# Side-chain chemistry of a nanobody interface with a HicA toxin

A binder to this site must reconcile two kinds of chemistry. Flexible, charged arginines call for polar partners, while nearby alanines, glycines and phenylalanines offer a largely nonpolar surface that rewards a close fit. The target is a HicA family toxin from a type II toxin-antitoxin system of Rubrivivax gelatinosus, and the binder is a 122-residue nanobody. Every structure and binding outcome described here is computed rather than measured.

Target sequence: MSRHHTTLIRALFHDPPPHNLHWRDVEALLRHVGTSIEPISGARLRVTLNRAEDILHRPHGDEVDSQSVLHVRAFLGRAGVTPAAFEGTGDAAG

Starting nanobody: QVQLQESGGGLVQPGGSLTLSCAASGYTDNPVGEGWFRQAPGKENEGVAAITTALGETTYADSVKGRFTISRDNAKDTVYLRMNSLKPEDTAIYYCASQYYDVESNKDKKYWGQGTQVTVSS

Computed backbone of the complex, before any changes:
Amino acid sequence: MSRHHTTLIRALFHDPPPHNLHWRDVEALLRHVGTSIEPISGARLRVTLNRAEDILHRPHGDEVDSQSVLHVRAFLGRAGVTPAAFEGTGDAAG
Amino acid sequence: QVQLQESGGGLVQPGGSLTLSCAASGYTDNPVGEGWFRQAPGKENEGVAAITTALGETTYADSVKGRFTISRDNAKDTVYLRMNSLKPEDTAIYYCASQYYDVESNKDKKYWGQGTQVTVSS
């Protein structure tokens, strides 16, 4: 897991949700953690990772709004992909 | 409701080996990770080993590196701790823990097993 991807995961889970994320980076992260991404119609993408499945929307521009951050966050959380997973033995072991 | 059940503890001689199991039930979503903790008499709880769901990455306390191995059987929702080259200082109650993300609070929650005793004595 690269430092870039770890930083992006932390950003996705930040409260309040950020406004400065780019879809190309989010999509790269999703693929890096093993997400299957299947276009279905229009901007809709079927995403699957582990036992989690959802429909996400590709933004028209490259910028991800706060609503979309919350959707990606919820999907990743249900897939078991949160900042805690990348902070070593502390949180998971502690 | 998530429940964790440890097994495999017991009495073993120094230098011996044991494998602990932690069977999970009640997962509706994926856990963020699972791990093992231990508490020896008169000591604070210590993290021993952890494995993540995301990439299957493992981490270990310095005191057990090279001797202990954590692994997961995803089909059975079961986590293992293989303990080799056991020492008297490894004597403790070993607890399995599971970390789960709560969407509503944007926080992780932790679930614990009841513990299994490991005693390393000559």

Residues are numbered sequentially along each chain, not by an antibody scheme. Each variant mutates the running best, initially the starting nanobody, and is compared with it.

## 1. Asp29Glu + Asp108Tyr

Binder Asp29 in CDR1 rests against target Arg78, while Asp108 in CDR3 grazes target Thr82 and Ala84. Predicted binding after these mutations is reduced, and neither is kept. Glu29 retains its contact, and Tyr108 hydrogen-bonds to target Thr82 and the Ala84 backbone. However, the nanobody moves, and its Asn30 loses a hydrogen bond to the target Arg51 backbone. The bulky ring may gain contacts at the expense of the overall fit.

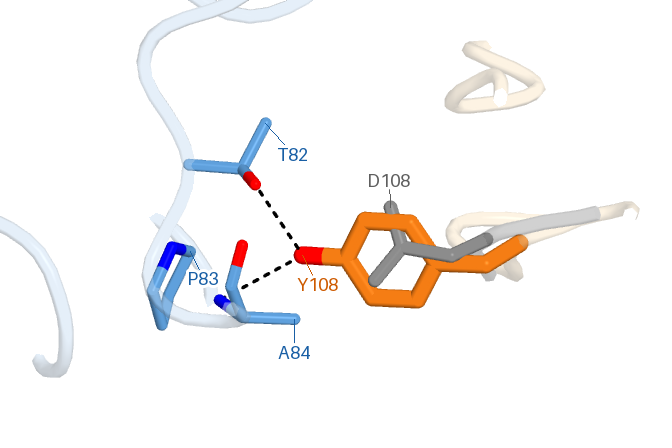
Asp108Tyr beside target Thr82, Pro83 and Ala84, with the old side chain gray, the new one orange and target residues blue. The close-ups each come from a single predicted structure, whose polar contacts are dashed; the text goes by what most predictions agree on, which may be fewer bonds.

## 2. Tyr101Lys

Binder Tyr101 in CDR3 lies against target Phe13, Gly77 and Thr82. The lysine variant is predicted to be a far worse binder and is discarded. No reliable binding arrangement emerges. A flexible, charged chain probably cannot replace a flat ring on this largely nonpolar patch.

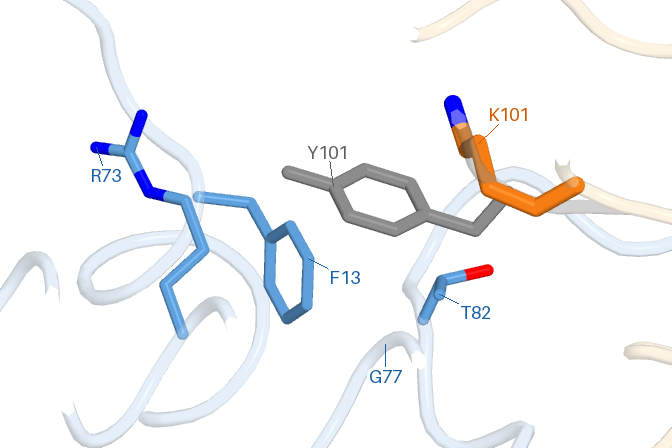
Tyr101Lys with target Phe13, Arg73, Gly77 and Thr82.

## 3. Pro31Leu

Binder Pro31 in CDR1 only brushes target Arg51 and Gly80. Leucine here weakens predicted binding and is not retained. Leu31 still brushes Gly80, but binder Asp29 leaves target Arg78, and binder Asn30 loses its hydrogen bonds to target Arg51. Proline's constrained backbone may hold these neighbours in position.

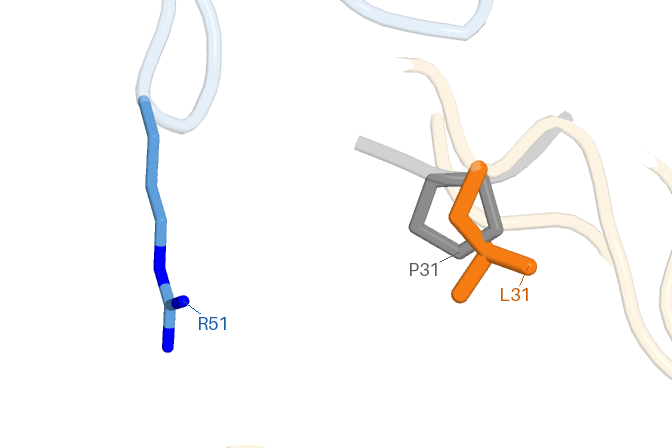
Pro31Leu near target Arg51.

## 4. Asp29Glu + Asn30Ser

Binder Asp29 contacts target Arg78, and its CDR1 neighbour Asn30 hydrogen-bonds to target Arg51 and Arg78. Given both mutations, computed binding stays about level, so the running best stands. Glu29 keeps its contact. Ser30 preserves bonds to both arginine backbones and touches target Ala79, suggesting that a smaller polar residue can do the essential work.

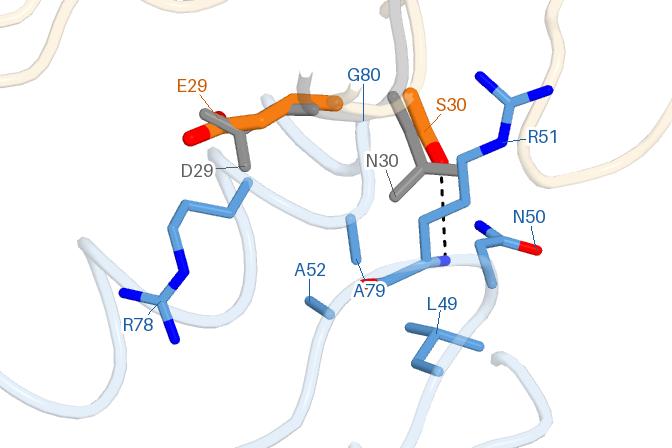
Asn30Ser and Asp29Glu with the target segments Leu49 to Ala52 and Arg78 to Gly80.

## 5. Glu57Asn + Tyr101Trp

Binder Glu57 in CDR2 scarcely reaches target Met1, while Tyr101 covers target Phe13, Gly77 and Thr82. The pair leaves the nanobody a much weaker binder in the model and is dropped. Trp101 keeps those partners and Asn57 skims target Ala85, but binder Asn30, Ala54 and Leu55 lose contacts. The larger ring may disturb the fit, although its effect is not isolated.

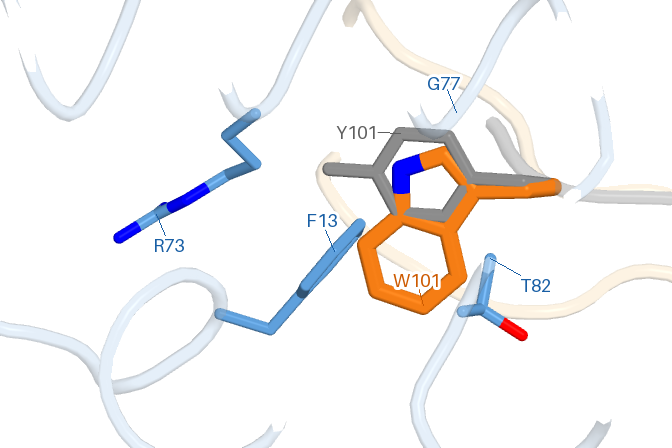
Tyr101Trp with target Phe13, Arg73, Gly77 and Thr82.

## 6. Tyr27Leu

Binder Tyr27 in CDR1 has only a glancing contact with target Arg51. Predicted binding after this mutation is improved, and the variant becomes the running best. Leu27 makes no persistent target contact, but the binder's Asp29 backbone now hydrogen-bonds to target Arg51, and its Leu55 meets target Phe86. The benefit seems indirect, perhaps because CDR1 settles differently without the ring.

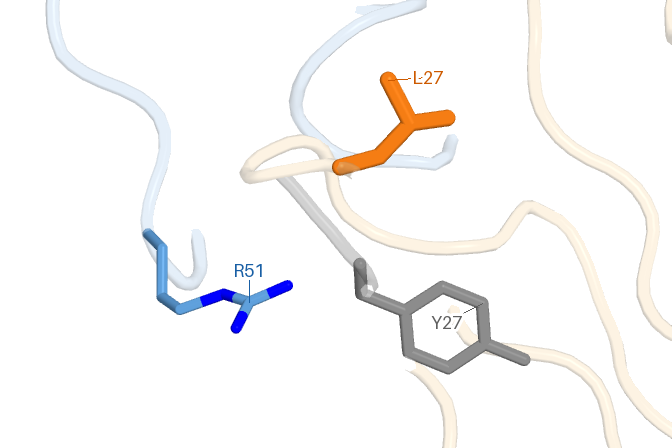
Tyr27Leu near target Arg51.

## 7. Thr52Met

Binder Thr52 in CDR2 sits against target Ala85. Methionine is predicted to be a roughly neutral change and is not adopted. Its longer side chain also reaches target Thr89, so there appears to be room here, though the added contact brings no clear gain.

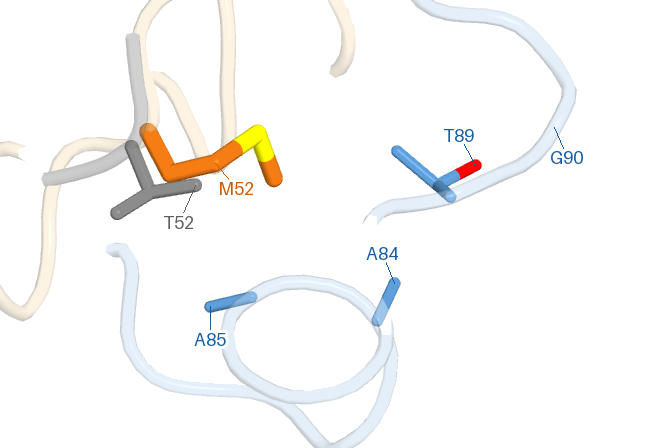
Thr52Met with target Ala84, Ala85, Thr89 and Gly90.

## 8. Asn30Leu

Binder Asn30 hydrogen-bonds to target Arg51 and Arg78 and touches target Asn50 and Ala79. Leucine greatly weakens modelled binding and is rejected. Leu30 contacts target Asn50 and Arg51 and keeps the main-chain bond to Arg78, but the other hydrogen bonds vanish and the nanobody is displaced. Unlike asparagine or serine, leucine has no polar side-chain group, which probably explains the loss.

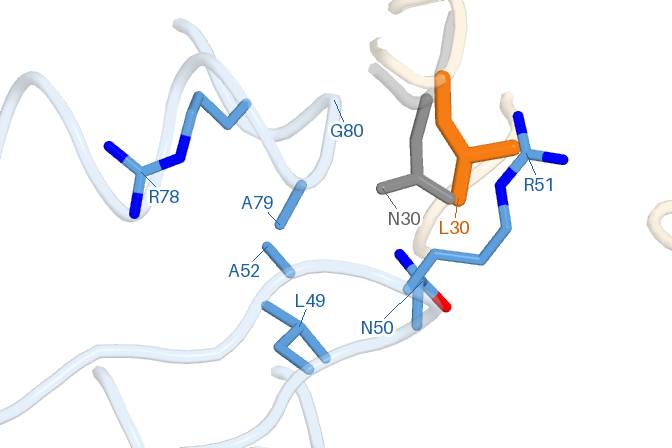
Asn30Leu with target Asn50, Arg51, Arg78, Ala79 and their neighbours.

## 9. Thr28Asn + Ser98Tyr

Binder Thr28 in CDR1 grazes target Arg51, and Ser98 in CDR3 has no regular target partner. With these mutations, predicted binding drops sharply, and both are set aside. Neither new residue engages the target steadily, and binder Asp29 loses its backbone bond to target Arg51. The contacts do not explain so large a decline.

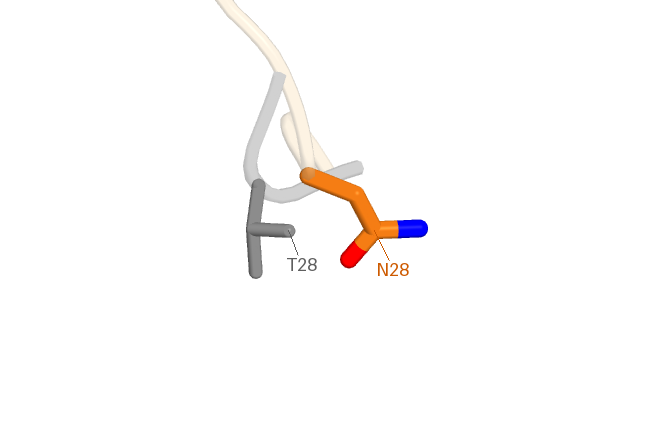
Thr28Asn, with no target residue close enough to be drawn.

## 10. Gly35Arg

Binder Gly35 in CDR1 makes no lasting target contact. Arginine leaves the nanobody about as good a binder by prediction, and the running best is unchanged. Arg35 only skims target Gly88 and Asp91, apparently without forming a useful charge pair.

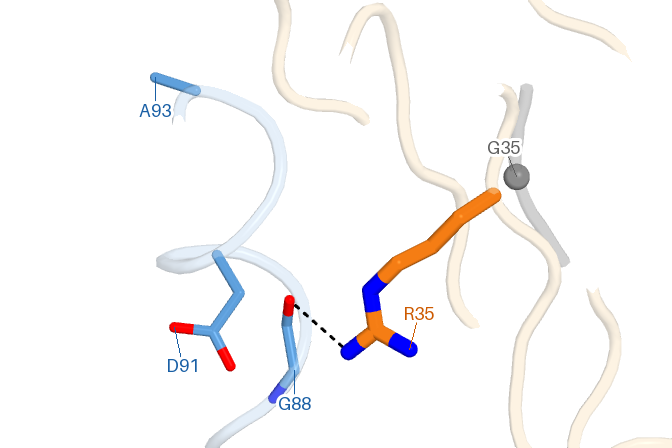
Gly35Arg with target Gly88, Asp91 and Ala93.

## 11. Pro31Gly

Binder Pro31 lightly touches target Gly80. Computed binding after its replacement with glycine is greatly reduced, so proline stays. The variant has no dependable placement on the target. Glycine allows the most backbone freedom, which supports the inference that proline shapes CDR1.

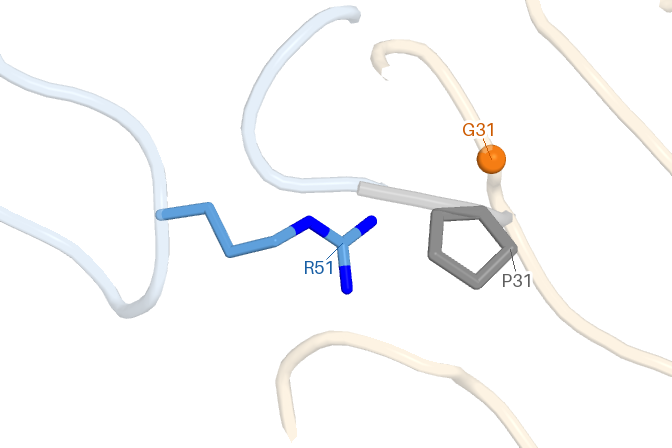
Pro31Gly near target Arg51.

## 12. Asn106Gly + Lys110Arg

In CDR3, binder Asn106 hydrogen-bonds to target Asp15 and the Phe13 backbone and rests on target Arg73. Binder Lys110 bonds to the target Ala93 backbone. The variant is predicted to be a far worse binder and is not kept. Gly106 loses steady contact, Arg110 meets target Phe86, and the nanobody repositions, breaking the bond that binder Asp108 makes to target Thr82 in the running best. Removing asparagine's polar anchor is a plausible cause, though the mutations are not separated.

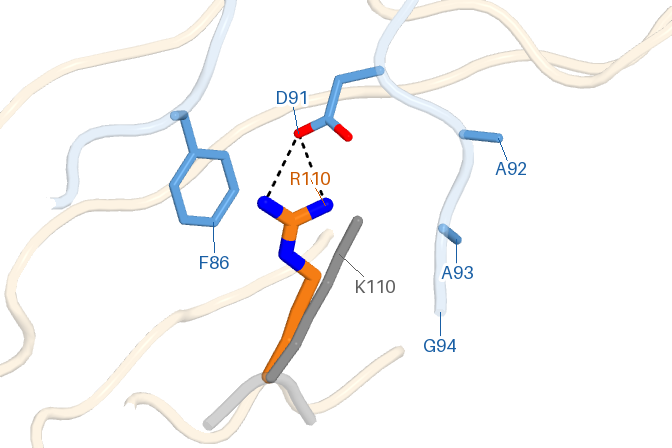
Lys110Arg with target Phe86 and Asp91 to Gly94.

## 13. Gln99Glu + Asn106Arg

Binder Gln99 in CDR3 hydrogen-bonds to the backbone of target Asp91 and Ala92, while Asn106 engages target Phe13, Asp15 and Arg73. Together the mutations strongly weaken predicted binding and are discarded. Glu99 loses its bonds and only brushes target Ala84. Arg106 forms a salt bridge with target Asp15 but approaches the like-charged Arg73, and the binding orientation changes. A neutral amide may suit these mixed charges better.

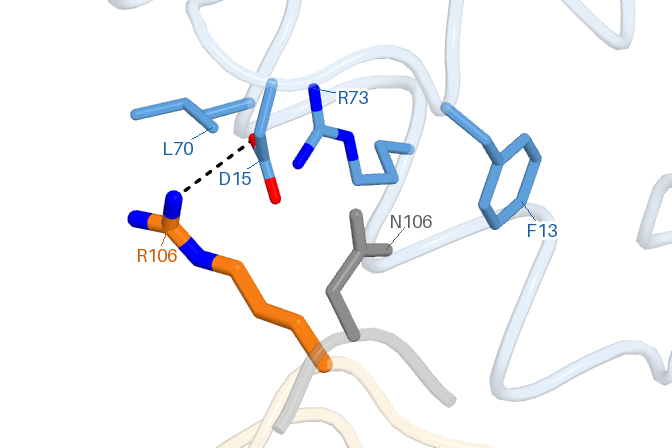
Asn106Arg with target Phe13, Asp15, Leu70 and Arg73.

## 14. Pro31Leu + Ile51Phe

Binder Pro31 skims target Gly80, and Ile51 in CDR2 skims target Ala92. Given this pair, expected binding drops steeply, and neither is carried forward. Leu31 still grazes Gly80, Phe51 finds no steady partner, and the nanobody shifts. Binder Asp29 and Asn30 lose backbone bonds to target Arg51 and Arg78, respectively. This again suggests a structural role for proline, although Phe51 may add to the damage.

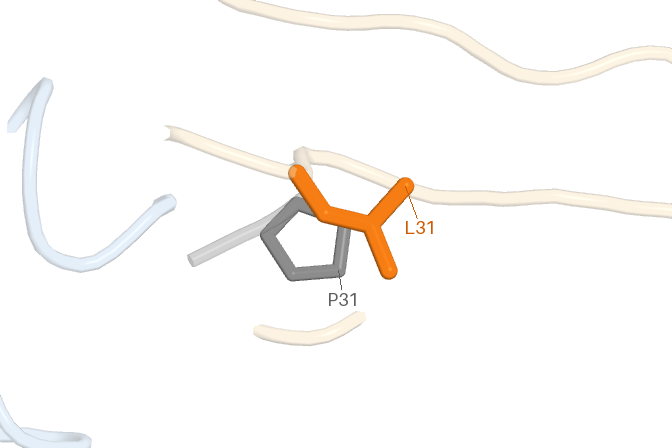
Pro31Leu, with no target residue close enough to be drawn.

## 15. Asn30Ser + Gln99Leu

Binder Asn30 bonds to target Arg51 and Arg78, and Gln99 to the backbone of target Asp91 and Ala92. These mutations leave the nanobody a stronger predicted binder, and both enter the running best. Ser30 keeps bonds to both arginine backbones, although binder Asp29 loses its bond to Arg51. Leu99 trades hydrogen bonds for nonpolar contact with target Ala92. Serine's earlier, neutral pairing hints that leucine supplies the gain, but neither is tested alone.

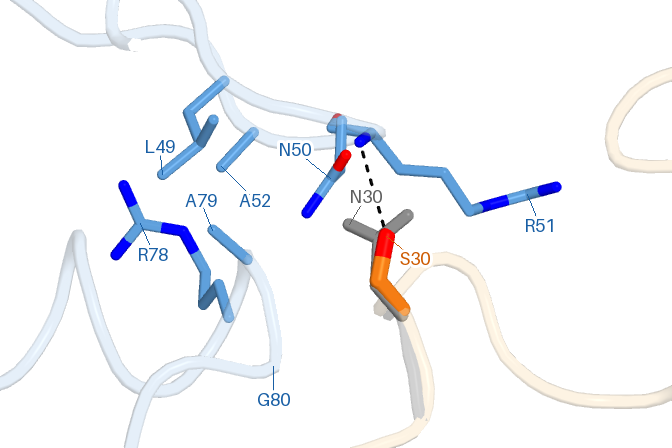
Asn30Ser with target Asn50, Arg51, Arg78, Ala79 and their neighbours.

## 16. Thr52Met + Leu55Phe

In CDR2, binder Thr52 now contacts target Thr89, and Leu55 contacts target Phe86. Predicted binding after both mutations is improved, and both are kept. Met52 lies against target Ala84, while Phe55 spans target His32, Val33 and Phe86. Binder Ser30 and Val32 lose some packing. The broad ring plausibly suits this aromatic and nonpolar patch, but methionine, neutral alone in an earlier background, may also contribute.

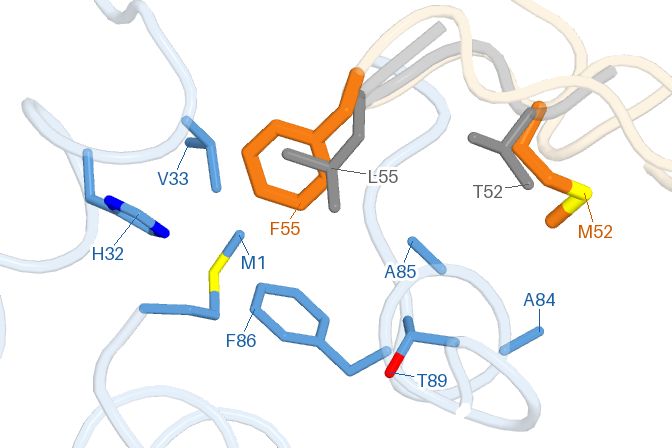
Leu55Phe and Thr52Met with target His32, Val33, Ala84, Phe86 and nearby residues.

## What the target asks of a binder

The best design overall carries Tyr27Leu + Asn30Ser + Thr52Met + Leu55Phe + Gln99Leu. Its interface is modelled with confidence, and it is predicted to bind far better than the starting nanobody.

Final nanobody: QVQLQESGGGLVQPGGSLTLSCAASGLTDSPVGEGWFRQAPGKENEGVAAIMTAFGETTYADSVKGRFTISRDNAKDTVYLRMNSLKPEDTAIYYCASLYYDVESNKDKKYWGQGTQVTVSS

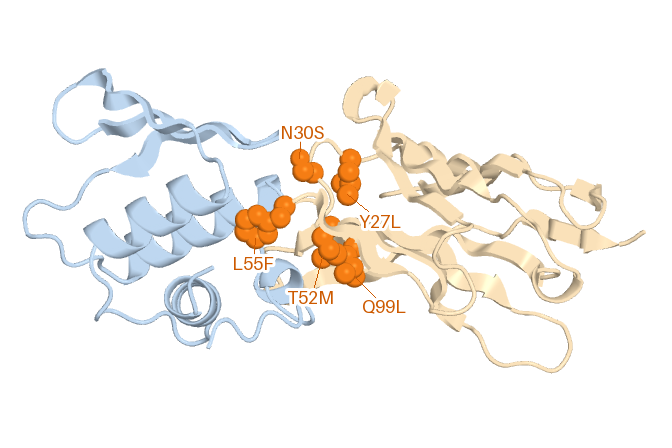
The final complex, with the target pale blue, the binder pale orange and the side chains that differ from the start as orange spheres.

Around target Arg51 and Arg78, the predictions favor a small polar residue, serine or asparagine, at binder position 30, with Pro31 apparently holding the loop in shape. Binder Asp29 rests on Arg78, and framework Asp77 forms a salt bridge with Arg51. In CDR3, they favor Tyr101 over target Phe13 and Gly77, and neutral Asn106 beside target Asp15 and Arg73, while binder Asp108 hydrogen-bonds to target Thr82. In CDR2, the favored design sets an aromatic ring at position 55 against target His32, Val33 and Phe86, with Met52 on target Ala84. Leucines at binder positions 27 and 99 accompany predicted gains without being steady contacts in the final interface.

The predictions argue against leucine at binder position 30, replacing Pro31, and lysine at 101. Less certainly, because these come paired with other mutations, they disfavor tryptophan at 101, glycine or arginine at 106, and tyrosine at 108. A new contact appears to be worth little if it unsettles the existing anchors in CDR1 and CDR3.